# Reading an Interface: A Two-Helix Binder on a NIPSNAP Domain Protein

## The surface under the binder

The target was a NIPSNAP domain-containing protein from Colwelliaceae. The surface covered by the binder had an aromatic patch at its centre, formed by Phe60, Tyr90, Trp93, Phe96 and Trp103. To one side ran strand residues 130 to 137, and charged residues, among them Asp97, Lys99, Glu100 and Asp121, lay around the rim. The binder, a 65-residue miniprotein, met this surface mainly with helices 1 and 3 and with its carboxyl-terminal end.

Target sequence: MKSLFLTMIIVMINFNVYAEDKPYTLGTVWEVSYIQVNDGKLEDYLKNLNSGYYPIYEEFKKKGWITSYKAISFSRNNPNDWNLMLLTEYPNWATFDRKEEEWEAIVDKVFKNKQAQESSDEDRKNIRVLWGSKIGREMIPVI

Starting binder sequence: MEELSDEKRQRLASKIIRKFFELRKKNGDGKVSFDEFKKVMDDDDDDDDFSPDFLKFLVFILNMQ

In silico complex, binder last:
Amino acid sequence: MKSLFLTMIIVMINFNVYAEDKPYTLGTVWEVSYIQVNDGKLEDYLKNLNSGYYPIYEEFKKKGWITSYKAISFSRNNPNDWNLMLLTEYPNWATFDRKEEEWEAIVDKVFKNKQAQESSDEDRKNIRVLWGSKIGREMIPVI
Amino acid sequence: MEELSDEKRQRLASKIIRKFFELRKKNGDGKVSFDEFKKVMDDDDDDDDFSPDFLKFLVFILNMQ
């Protein structure tokens, strides 16, 4: 009986040595968009975002549906490059399961009417090009 | 733990984003309607993880940028 316990302990120690610990844990969900803002239009674009997109995000943040958002300007590597990154941090995937009526109520709170929302959309179309977007999961190194 | 794995959620989001930009190109960088998007997604045989709420939210966010 005592010899059997020693054998089990040695085997467990060896399995623990070979057990694979991942070099990371998973954090929050990040959405990243790459925007080419037309030359001389960055202030106009940010003003547009401040009248719709960002007030909506402030309400989302109050509800805990997002945890942060950022706009980061970049120098262009060439004249036709993208020059602005929009980032959104979500606590997890649950925000993407919200029902339309929940976030539509916020949109209706922010925009006076549908005409104002449509005008904002049209203004935005004329001053930037959306290059692309990615969504991913934060990987936190385990040191 | 989430109902769907993190990997499945990322694959769904990536698929939605890819389709969004394909339709946006056809629309001359115009807004992508949900009805338009749903037609493209319904024609795809790989739809076992379809979630209307997930789809609508992501399309809404992208249209607002």
């Amino acid at each position: 009986m005592k010899s059997l316990f020693l054998t089990m302990i040695i085997v467990m120690i060896n399995f623990n040595v070979y057990a694979e610990d991942k070099p990371y844990t998973l954090g929050t969900v990040w959405e990243v968009s790459y925007i080419q803002v037309n030359d001389g239009k960055l202030e106009d674009y940010l003003k547009n975002l401040n009248s719709g997109y960002y007030p909506i995000y402030e309400e989302f943040k109050k509800k805990g549906w997002i945890t942060s958002y950022k706009a980061i300007s970049f120098s262009r590597n060439n004249p036709n490059d993208w020059n602005l990154m929009l980032l959104t941090e979500y606590p997890n995937w649950a925000t993407f399961d919200r029902k339309e009526e929940e976030w539509e109520a916020i949109v209706d709170k922010v925009f006076k009417n549908k005409q104002a929302q449509e005008s904002s959309d049209e203004d935005r179309k004329n001053i930037r090009v959306l290059w692309g977007s990615k969504i991913g999961r934060e990987m936190i190194p385990v040191i | 733990m989430e109902e769907l794995s993190d990997e499945k959620r990322q694959r769904l989001a990536s698929k939605i984003i890819r389709k969004f930009f394909e339709l946006r190109k056809k629309n001359g960088d115009g807004k992508v309607s949900f009805d338009e998007f749903k037609k493209v997604m319904d024609d795809d045989d790989d739809d076992d993880d379809f979630s209307p709420d997930f789809l609508k939210f992501l399309v809404f966010i992208l249209n607002m940028q």

All structures and binding outcomes described here were computed from predicted interfaces; none has been measured. Each mutant was compared with the working design, meaning the best binder so far, and replaced it only if predicted to be better.

## Two helices on the aromatic patch

The first mutant combined Arg9Ser, Phe20Tyr, Phe21Trp and Phe57Ile. Binder Arg9 had rested on target Trp93 and paired with Asp97. Phe20 grazed Leu130, while Phe21 covered residues 130 to 133. Phe57 sat among target Phe60, Tyr90, Thr95, Phe96 and Trp103. Together, the mutations seemed to diminish predicted affinity, and the working design stayed as it was. Ser9 lost the Asp97 salt bridge, and Ile57 kept only Phe96 and Trp103 from its old set while adding Glu100. Losing an aromatic side chain at 57 plausibly contributed, but four mutations came together.

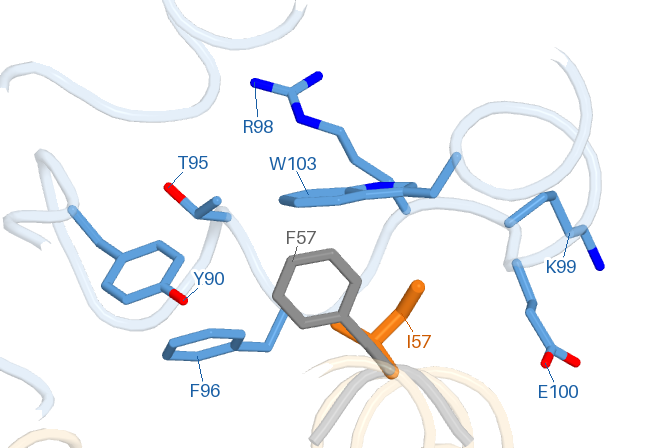
Phe57Ile, with the old side chain in gray, the new one in orange and target residues, including Tyr90, Phe96 and Trp103, in blue. In every panel, a dashed line is a polar contact in that particular model; a bond that most other predictions lack is treated as absent in the text.

The second mutant carried Ile17Met, Phe21Arg, Phe54Met and Phe60Met. Binder Ile17 had touched target Ser133, Lys134 and Ile135. Phe54 lay on Trp93 and Phe96, and Phe60 on Ile56, Phe60, Trp103 and Val107. Incorporating these mutations was predicted not to alter affinity, so they were not kept. Met17 added Glu31 to its contacts, Met54 held its place, and Met60 kept target Phe60 and Trp103. Arg21 gave up Leu130 and Ser133, but its side chain hydrogen-bonded to the backbone of Trp131. Methionine is also hydrophobic, which may be why it could stand in at three positions.

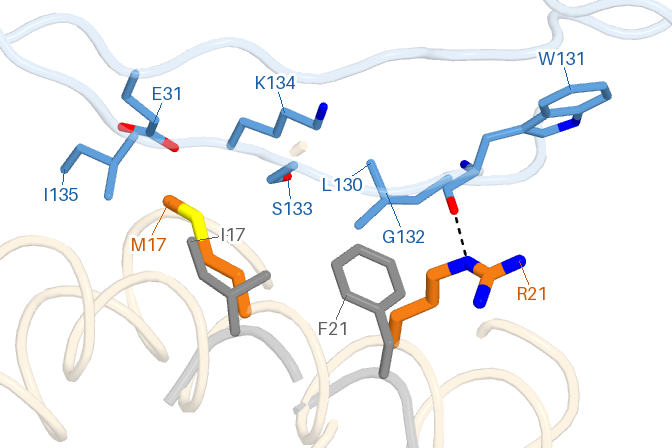
Ile17Met and Phe21Arg, near target Glu31 and residues Leu130 to Ile135.

The third mutant paired Met1Ser, at a position without steady target contact, with Phe60Asn, which replaced the same four-residue hydrophobic contact. Introduced into the binder, the pair gave a predicted affinity that was conserved, and the working design did not change. Asn60 kept Trp103 and hydrogen-bonded to target Glu100. That polar contact may have offset the lost hydrophobic ones.

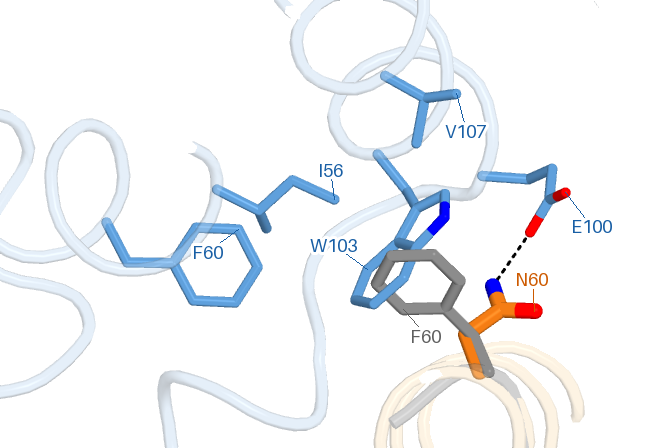
Phe60Asn, near target Ile56, Phe60, Glu100, Trp103 and Val107.

## The carboxyl-terminal end over the strands

Next came Ile61Ser and Gln65Leu. Binder Ile61 had packed against target Tyr57. The Gln65 side chain had hydrogen-bonded to Glu31, Ser33 and Tyr53, while its backbone bonded to Tyr45 and Arg128. The two mutations seemed to enhance predicted affinity, and both entered the working design. Ser61 now hydrogen-bonded to Glu31. Leu65 packed on Ser33, Leu86 and Leu130, and its backbone bonded to Tyr45, Arg124 and Arg128. A hydrophobic side chain probably suited the two target leucines better than glutamine did, though the share of each mutation is unknown.

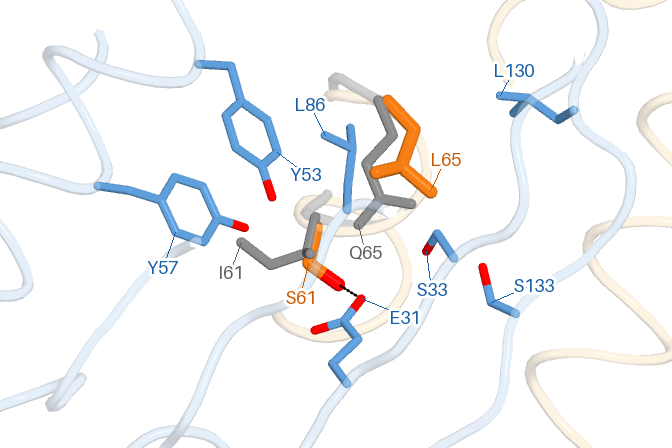
Gln65Leu and Ile61Ser, near target Glu31, Ser33, Tyr57, Leu86 and Leu130.

## Helix 3 against Phe96 and Trp103

The following mutant held Glu3Asp, Asp53Glu, Phe57Trp and Phe60Leu. Binder Glu3 had paired with target Lys22 and touched Tyr24, and Asp53 had paired with Lys99. Phe57 still sat in its aromatic cluster, and Phe60 lay on Phe60, Trp103 and Val107. Incorporating the four was predicted not to alter affinity, and none was carried forward. Asp3 lost its contacts, while Glu53 kept the Lys99 salt bridge, as its matching charge would suggest. Trp57 lost Tyr90 but reached Trp65, Arg98 and Lys99. Leu60 kept only Trp103.

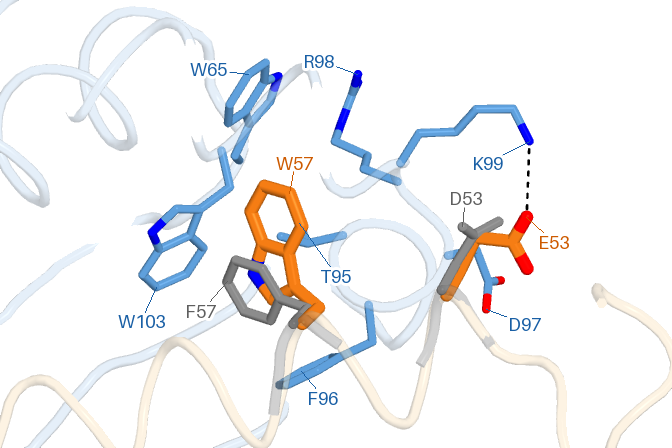
Phe57Trp and Asp53Glu, near target Trp65, Phe96, Arg98, Lys99 and Trp103.

Another mutant joined Glu2Ala, Asp29Gly, Phe54Met and Phe57Trp. Binder Glu2 had paired with target Arg137, and Asp29 had only brushed Lys125. Phe54 packed on Trp93 and Phe96 and shared a backbone hydrogen bond with Phe96. Phe57 was unchanged from the start. Introduced into the binder, the set gave a predicted affinity that was improved, and all four mutations joined the working design. Ala2 and Gly29 made no steady contact. Met54 let go of Trp93 but kept Phe96 and the backbone bond. Trp57 retained all five of Phe57's partners and gained a hydrogen bond to Tyr90. That larger aromatic contact may have helped, but the trial did not isolate it.

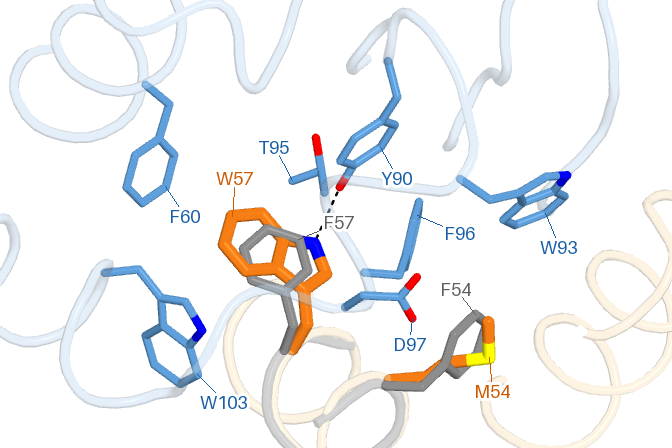
Phe57Trp and Phe54Met, near target Phe60, Tyr90, Trp93, Phe96 and Trp103.

## Helix 1, Trp93 and the charged rim

Ala13Ser, Lys31Arg, Ser51Ala and Asn63Asp were then combined. Binder Ala13 had packed on target Trp93 and Ile135, Lys31 had paired with Asp121, and Ser51 had grazed Asp97. The backbone of Asn63 had bonded to Arg124. The combination seemed to diminish predicted affinity, so the working design was retained. Arg31 and Asp63 preserved their main contacts, Ala51 lost its slight one, and Ser13 kept only Ile135. Leu65, not itself mutated, lost Ser33 and its backbone bond to Arg124. These contacts do not single out a cause.

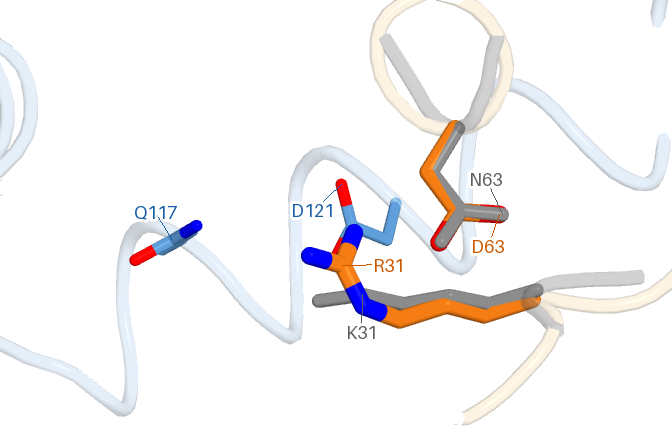
Lys31Arg and Asn63Asp, near target Gln117 and Asp121.

Met1Ser returned alongside Gln10Leu. Binder Met1 still had no steady contact, and Gln10 had packed on target Trp93 and Gly136. Incorporating the pair was predicted not to alter affinity, and the working design stood. Leu10 kept both contacts and added Ile135, but neighbouring Ala13 lost Trp93. The gain and the loss may have cancelled.

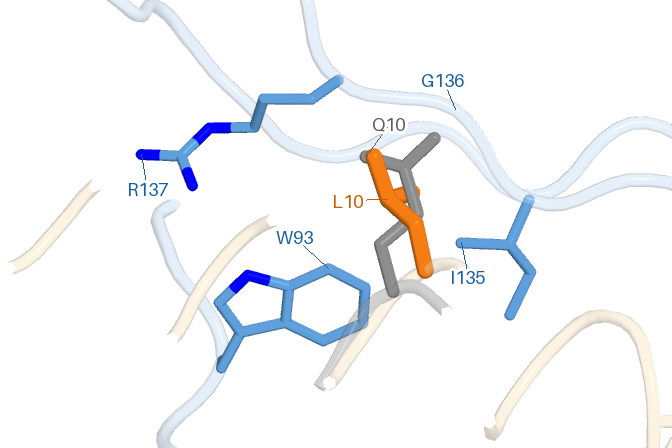
Gln10Leu, near target Trp93, Ile135, Gly136 and Arg137.

The next mutant contained Glu3Asp, Arg9Asn, Trp57Phe and Ser61Thr. Binder Glu3 no longer had a steady contact, Arg9 still bridged to target Asp97, Trp57 filled the aromatic cluster, and Ser61 bonded to Glu31. Introduced into the binder, the four gave a predicted affinity that was conserved, and they were not adopted. Asp3 merely grazed Leu26, and Asn9 kept Trp93 without the salt bridge. Phe57 held all five packing partners but lost the hydrogen bond to Tyr90. Thr61 still bonded to Glu31, as its shared hydroxyl group would allow.

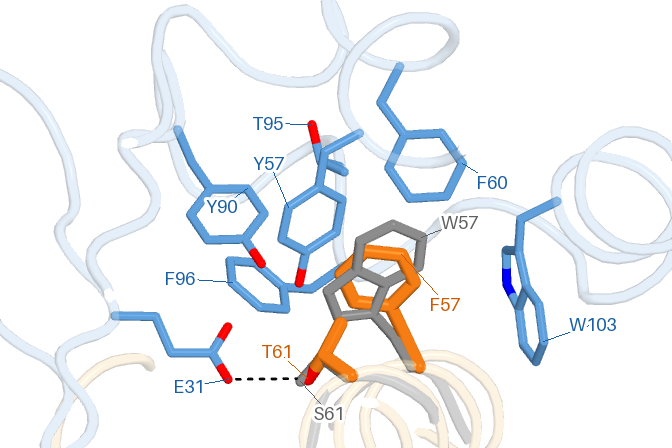
Trp57Phe and Ser61Thr, near target Glu31, Phe60, Tyr90, Phe96 and Trp103.

A simpler mutant tested Met1Ser with Arg9Asn, replacing a residue without steady contact and the one paired with target Asp97. The two mutations seemed to leave predicted affinity intact, and the working design was unchanged. Asn9 again lay on Trp93 and lost the salt bridge. The Asp97 pairing therefore appeared to contribute little.

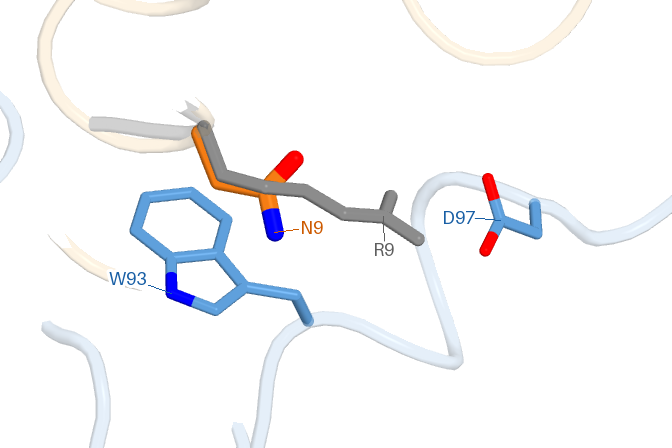
Arg9Asn, near target Trp93 and Asp97.

## Helix 3 beside Glu100

Lys56Gln and Phe60His came next. Binder Lys56 had formed a salt bridge with target Glu100, and Phe60 had packed on Phe60, Trp103 and Val107. Incorporating both was predicted to reduce affinity, and neither was kept. Gln56 scarcely met Glu100. His60 hydrogen-bonded to Glu100 and kept Trp103, but lost the other two. Removing the positive charge opposite Glu100 was a likely contributor, though not an isolated one.

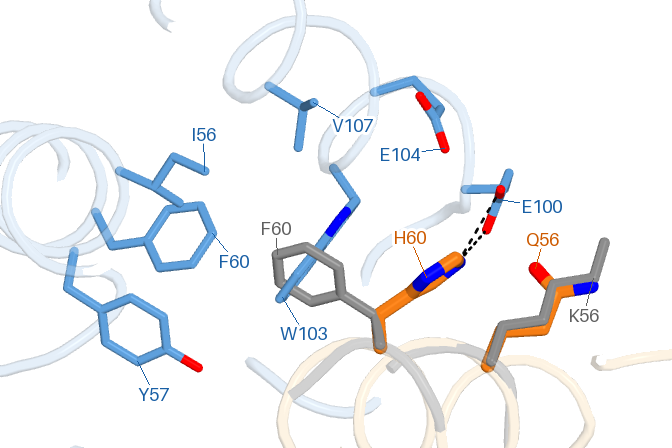
Phe60His and Lys56Gln, near target Phe60, Glu100, Trp103 and Val107.

A broader mutant brought Arg24Ile, Asp53Trp, Met54Trp and Ser61Asn. Binder Arg24 had lain on target Leu130, close to the like-charged Arg128. Asp53 had bridged to Lys99, Met54 had touched Phe96, and Ser61 had bonded to Glu31. Introduced into the binder, the group gave a predicted affinity that was compromised, and the working design held. Ile24 found no steady contact, and Asn61 turned to Tyr57. Trp53 spread over residues 97 to 100 without a salt bridge, while Trp54 gained Trp93 and Asp97. More aromatic surface evidently did not offset the changes elsewhere, perhaps including the lost charge pair at Lys99.

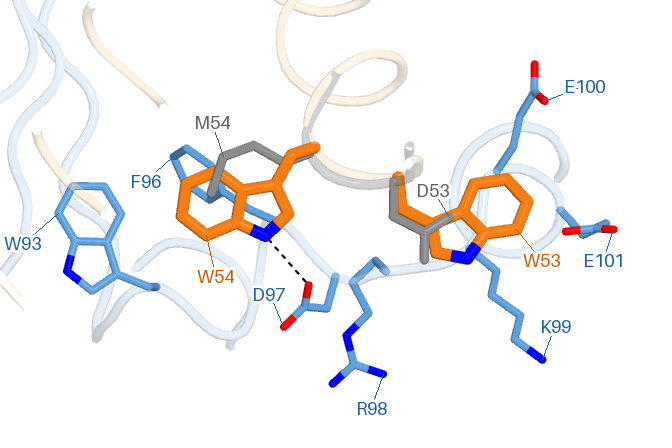
Asp53Trp and Met54Trp, near target Trp93, Phe96, Asp97, Lys99 and Glu100.

## Both helices and the terminus

Gln10Asn, Phe21Ile, Arg24Ile and Leu65Phe were tried together. Binder Gln10 had packed on target Trp93 and Gly136, Phe21 on Leu130, Gly132 and Ser133, and Arg24 on Leu130. Leu65 had packed on Ser33, Leu86 and Leu130. The mutations seemed to diminish predicted affinity by a large margin, and none was kept. Asn10 barely reached Trp93 and Ile135, Ile21 lost Ser133, and Ile24 kept Leu130. Phe65 gained Tyr57 but lost Leu130 and the backbone bond to Arg124. The smaller side chains at 10 and 21 may have left weaker packing, but the shares cannot be divided.

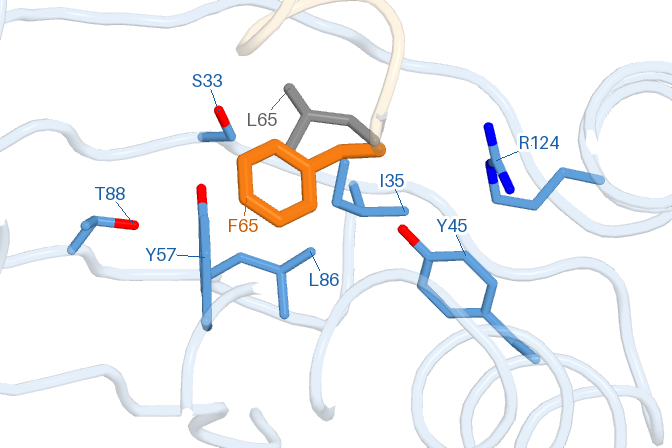
Leu65Phe, near target Ser33, Tyr57, Leu86 and Arg124.

Phe60Lys and Met64Asn followed. Binder Phe60 still packed on target Phe60, Trp103 and Val107, and Met64 on Tyr53. Incorporating them was predicted to reduce affinity, and the working design remained. Lys60 formed salt bridges with Glu100 and Glu104 and kept Trp103, while Asn64 kept Tyr53. Leu65 lost Leu86 and its backbone bond to Tyr45. The new charge pairs apparently did not repay the hydrophobic contact given up.

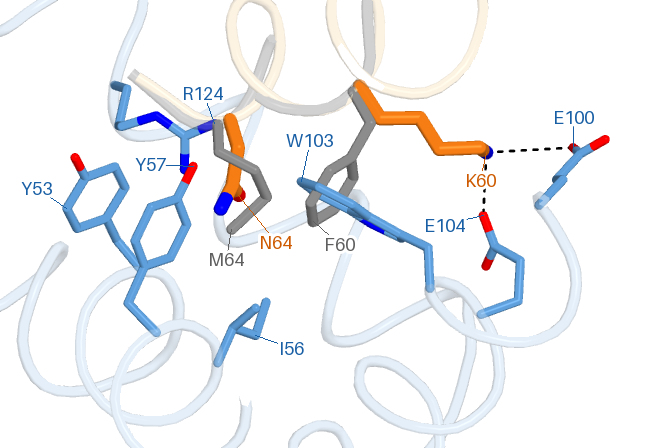
Phe60Lys and Met64Asn, near target Tyr53, Glu100, Trp103 and Glu104.

Arg9Asn then appeared with Gly30Ser, in a loop where binder Gly30 had only grazed target Lys125; Arg9 had its usual contacts with Trp93 and Asp97. Introduced into the binder, the pair gave a predicted affinity that was conserved, and it was not adopted. Asn9 lost the Asp97 salt bridge but stayed on Trp93, and Ser30 touched Lys125 as lightly as before. With so little contact at 30, a small polar side chain probably had little to disturb.

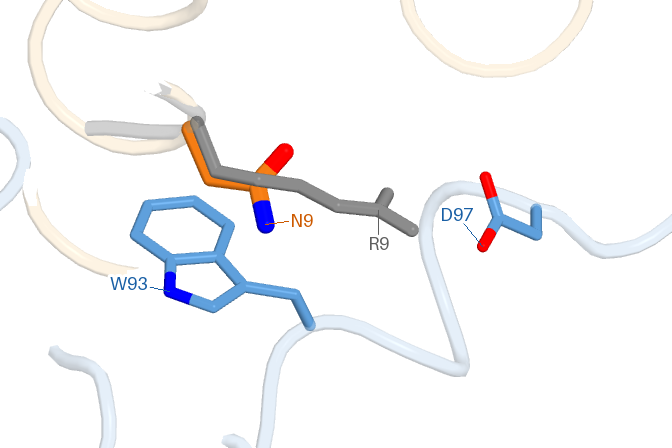
Arg9Asn, near target Trp93 and Asp97.

The next mutant united Arg9Lys, Gln10Ile, Lys56Val and Met64Trp. Binder Arg9 and Gln10 had both rested on target Trp93, Lys56 had paired with Glu100, and Met64 had packed on Tyr53. The four seemed to diminish predicted affinity greatly, and the working design was kept. Lys9 lost the Asp97 salt bridge, Ile10 lost Gly136, and Val56 touched Glu100 without a charge pair. Trp64 left Tyr53 for Ile56, Val107, Phe111 and Gln117. Loss of charge at 56 again offers a plausible partial reason.

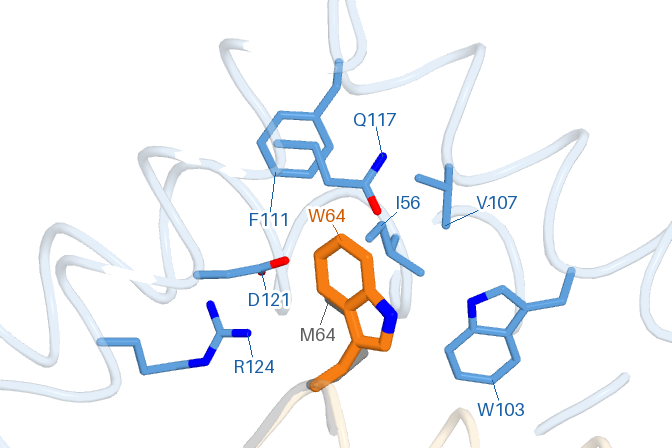
Met64Trp, near target Ile56, Val107, Phe111 and Gln117.

## The final interface

The best design was therefore the one carrying Glu2Ala, Asp29Gly, Phe54Met, Phe57Trp, Ile61Ser and Gln65Leu. It was predicted to bind better than the starting binder.

Final binder sequence: MAELSDEKRQRLASKIIRKFFELRKKNGGGKVSFDEFKKVMDDDDDDDDFSPDMLKWLVFSLNML

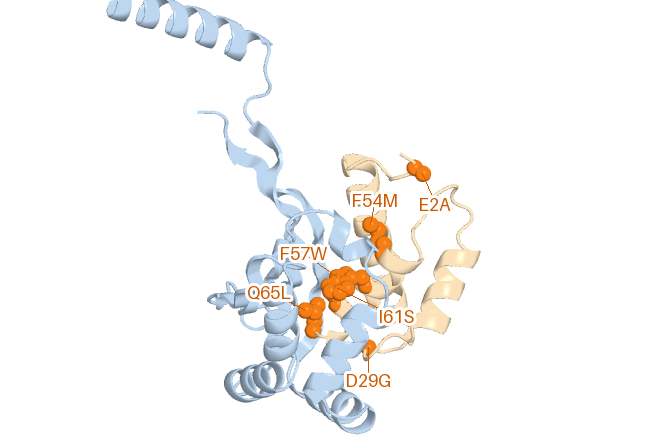
The whole final complex, with the target in pale blue, the binder in pale orange and the side chains that differ from the start as orange spheres.

## What this target wants from a binder

The predictions favor an aromatic side chain at binder position 57, within the cluster of target Phe60, Tyr90, Phe96 and Trp103. Tryptophan and phenylalanine both served there, whereas isoleucine appeared only in a weaker mutant. Beside it, methionine or phenylalanine suited position 54.

At the rim, lysine at 56 is the prudent choice opposite Glu100, since both mutants that removed its charge were predicted to be weaker. An acidic residue at 53 suits Lys99. Arg9 matters less: asparagine was tolerated repeatedly, despite losing the pairing with Asp97.

At the terminus, leucine at 65 fits beside target Leu86 and Leu130, and serine or threonine at 61 can bond to Glu31. Position 60 accepted methionine, leucine and asparagine, but histidine and lysine appeared in weaker mutants.

The predictions advise against trading Lys56 for an uncharged residue, or assuming that added bulk or a new salt bridge must help. Most of these mutations were tested in groups, so the lessons at 53, 54, 60, 61 and 65 remain provisional until each is tried alone.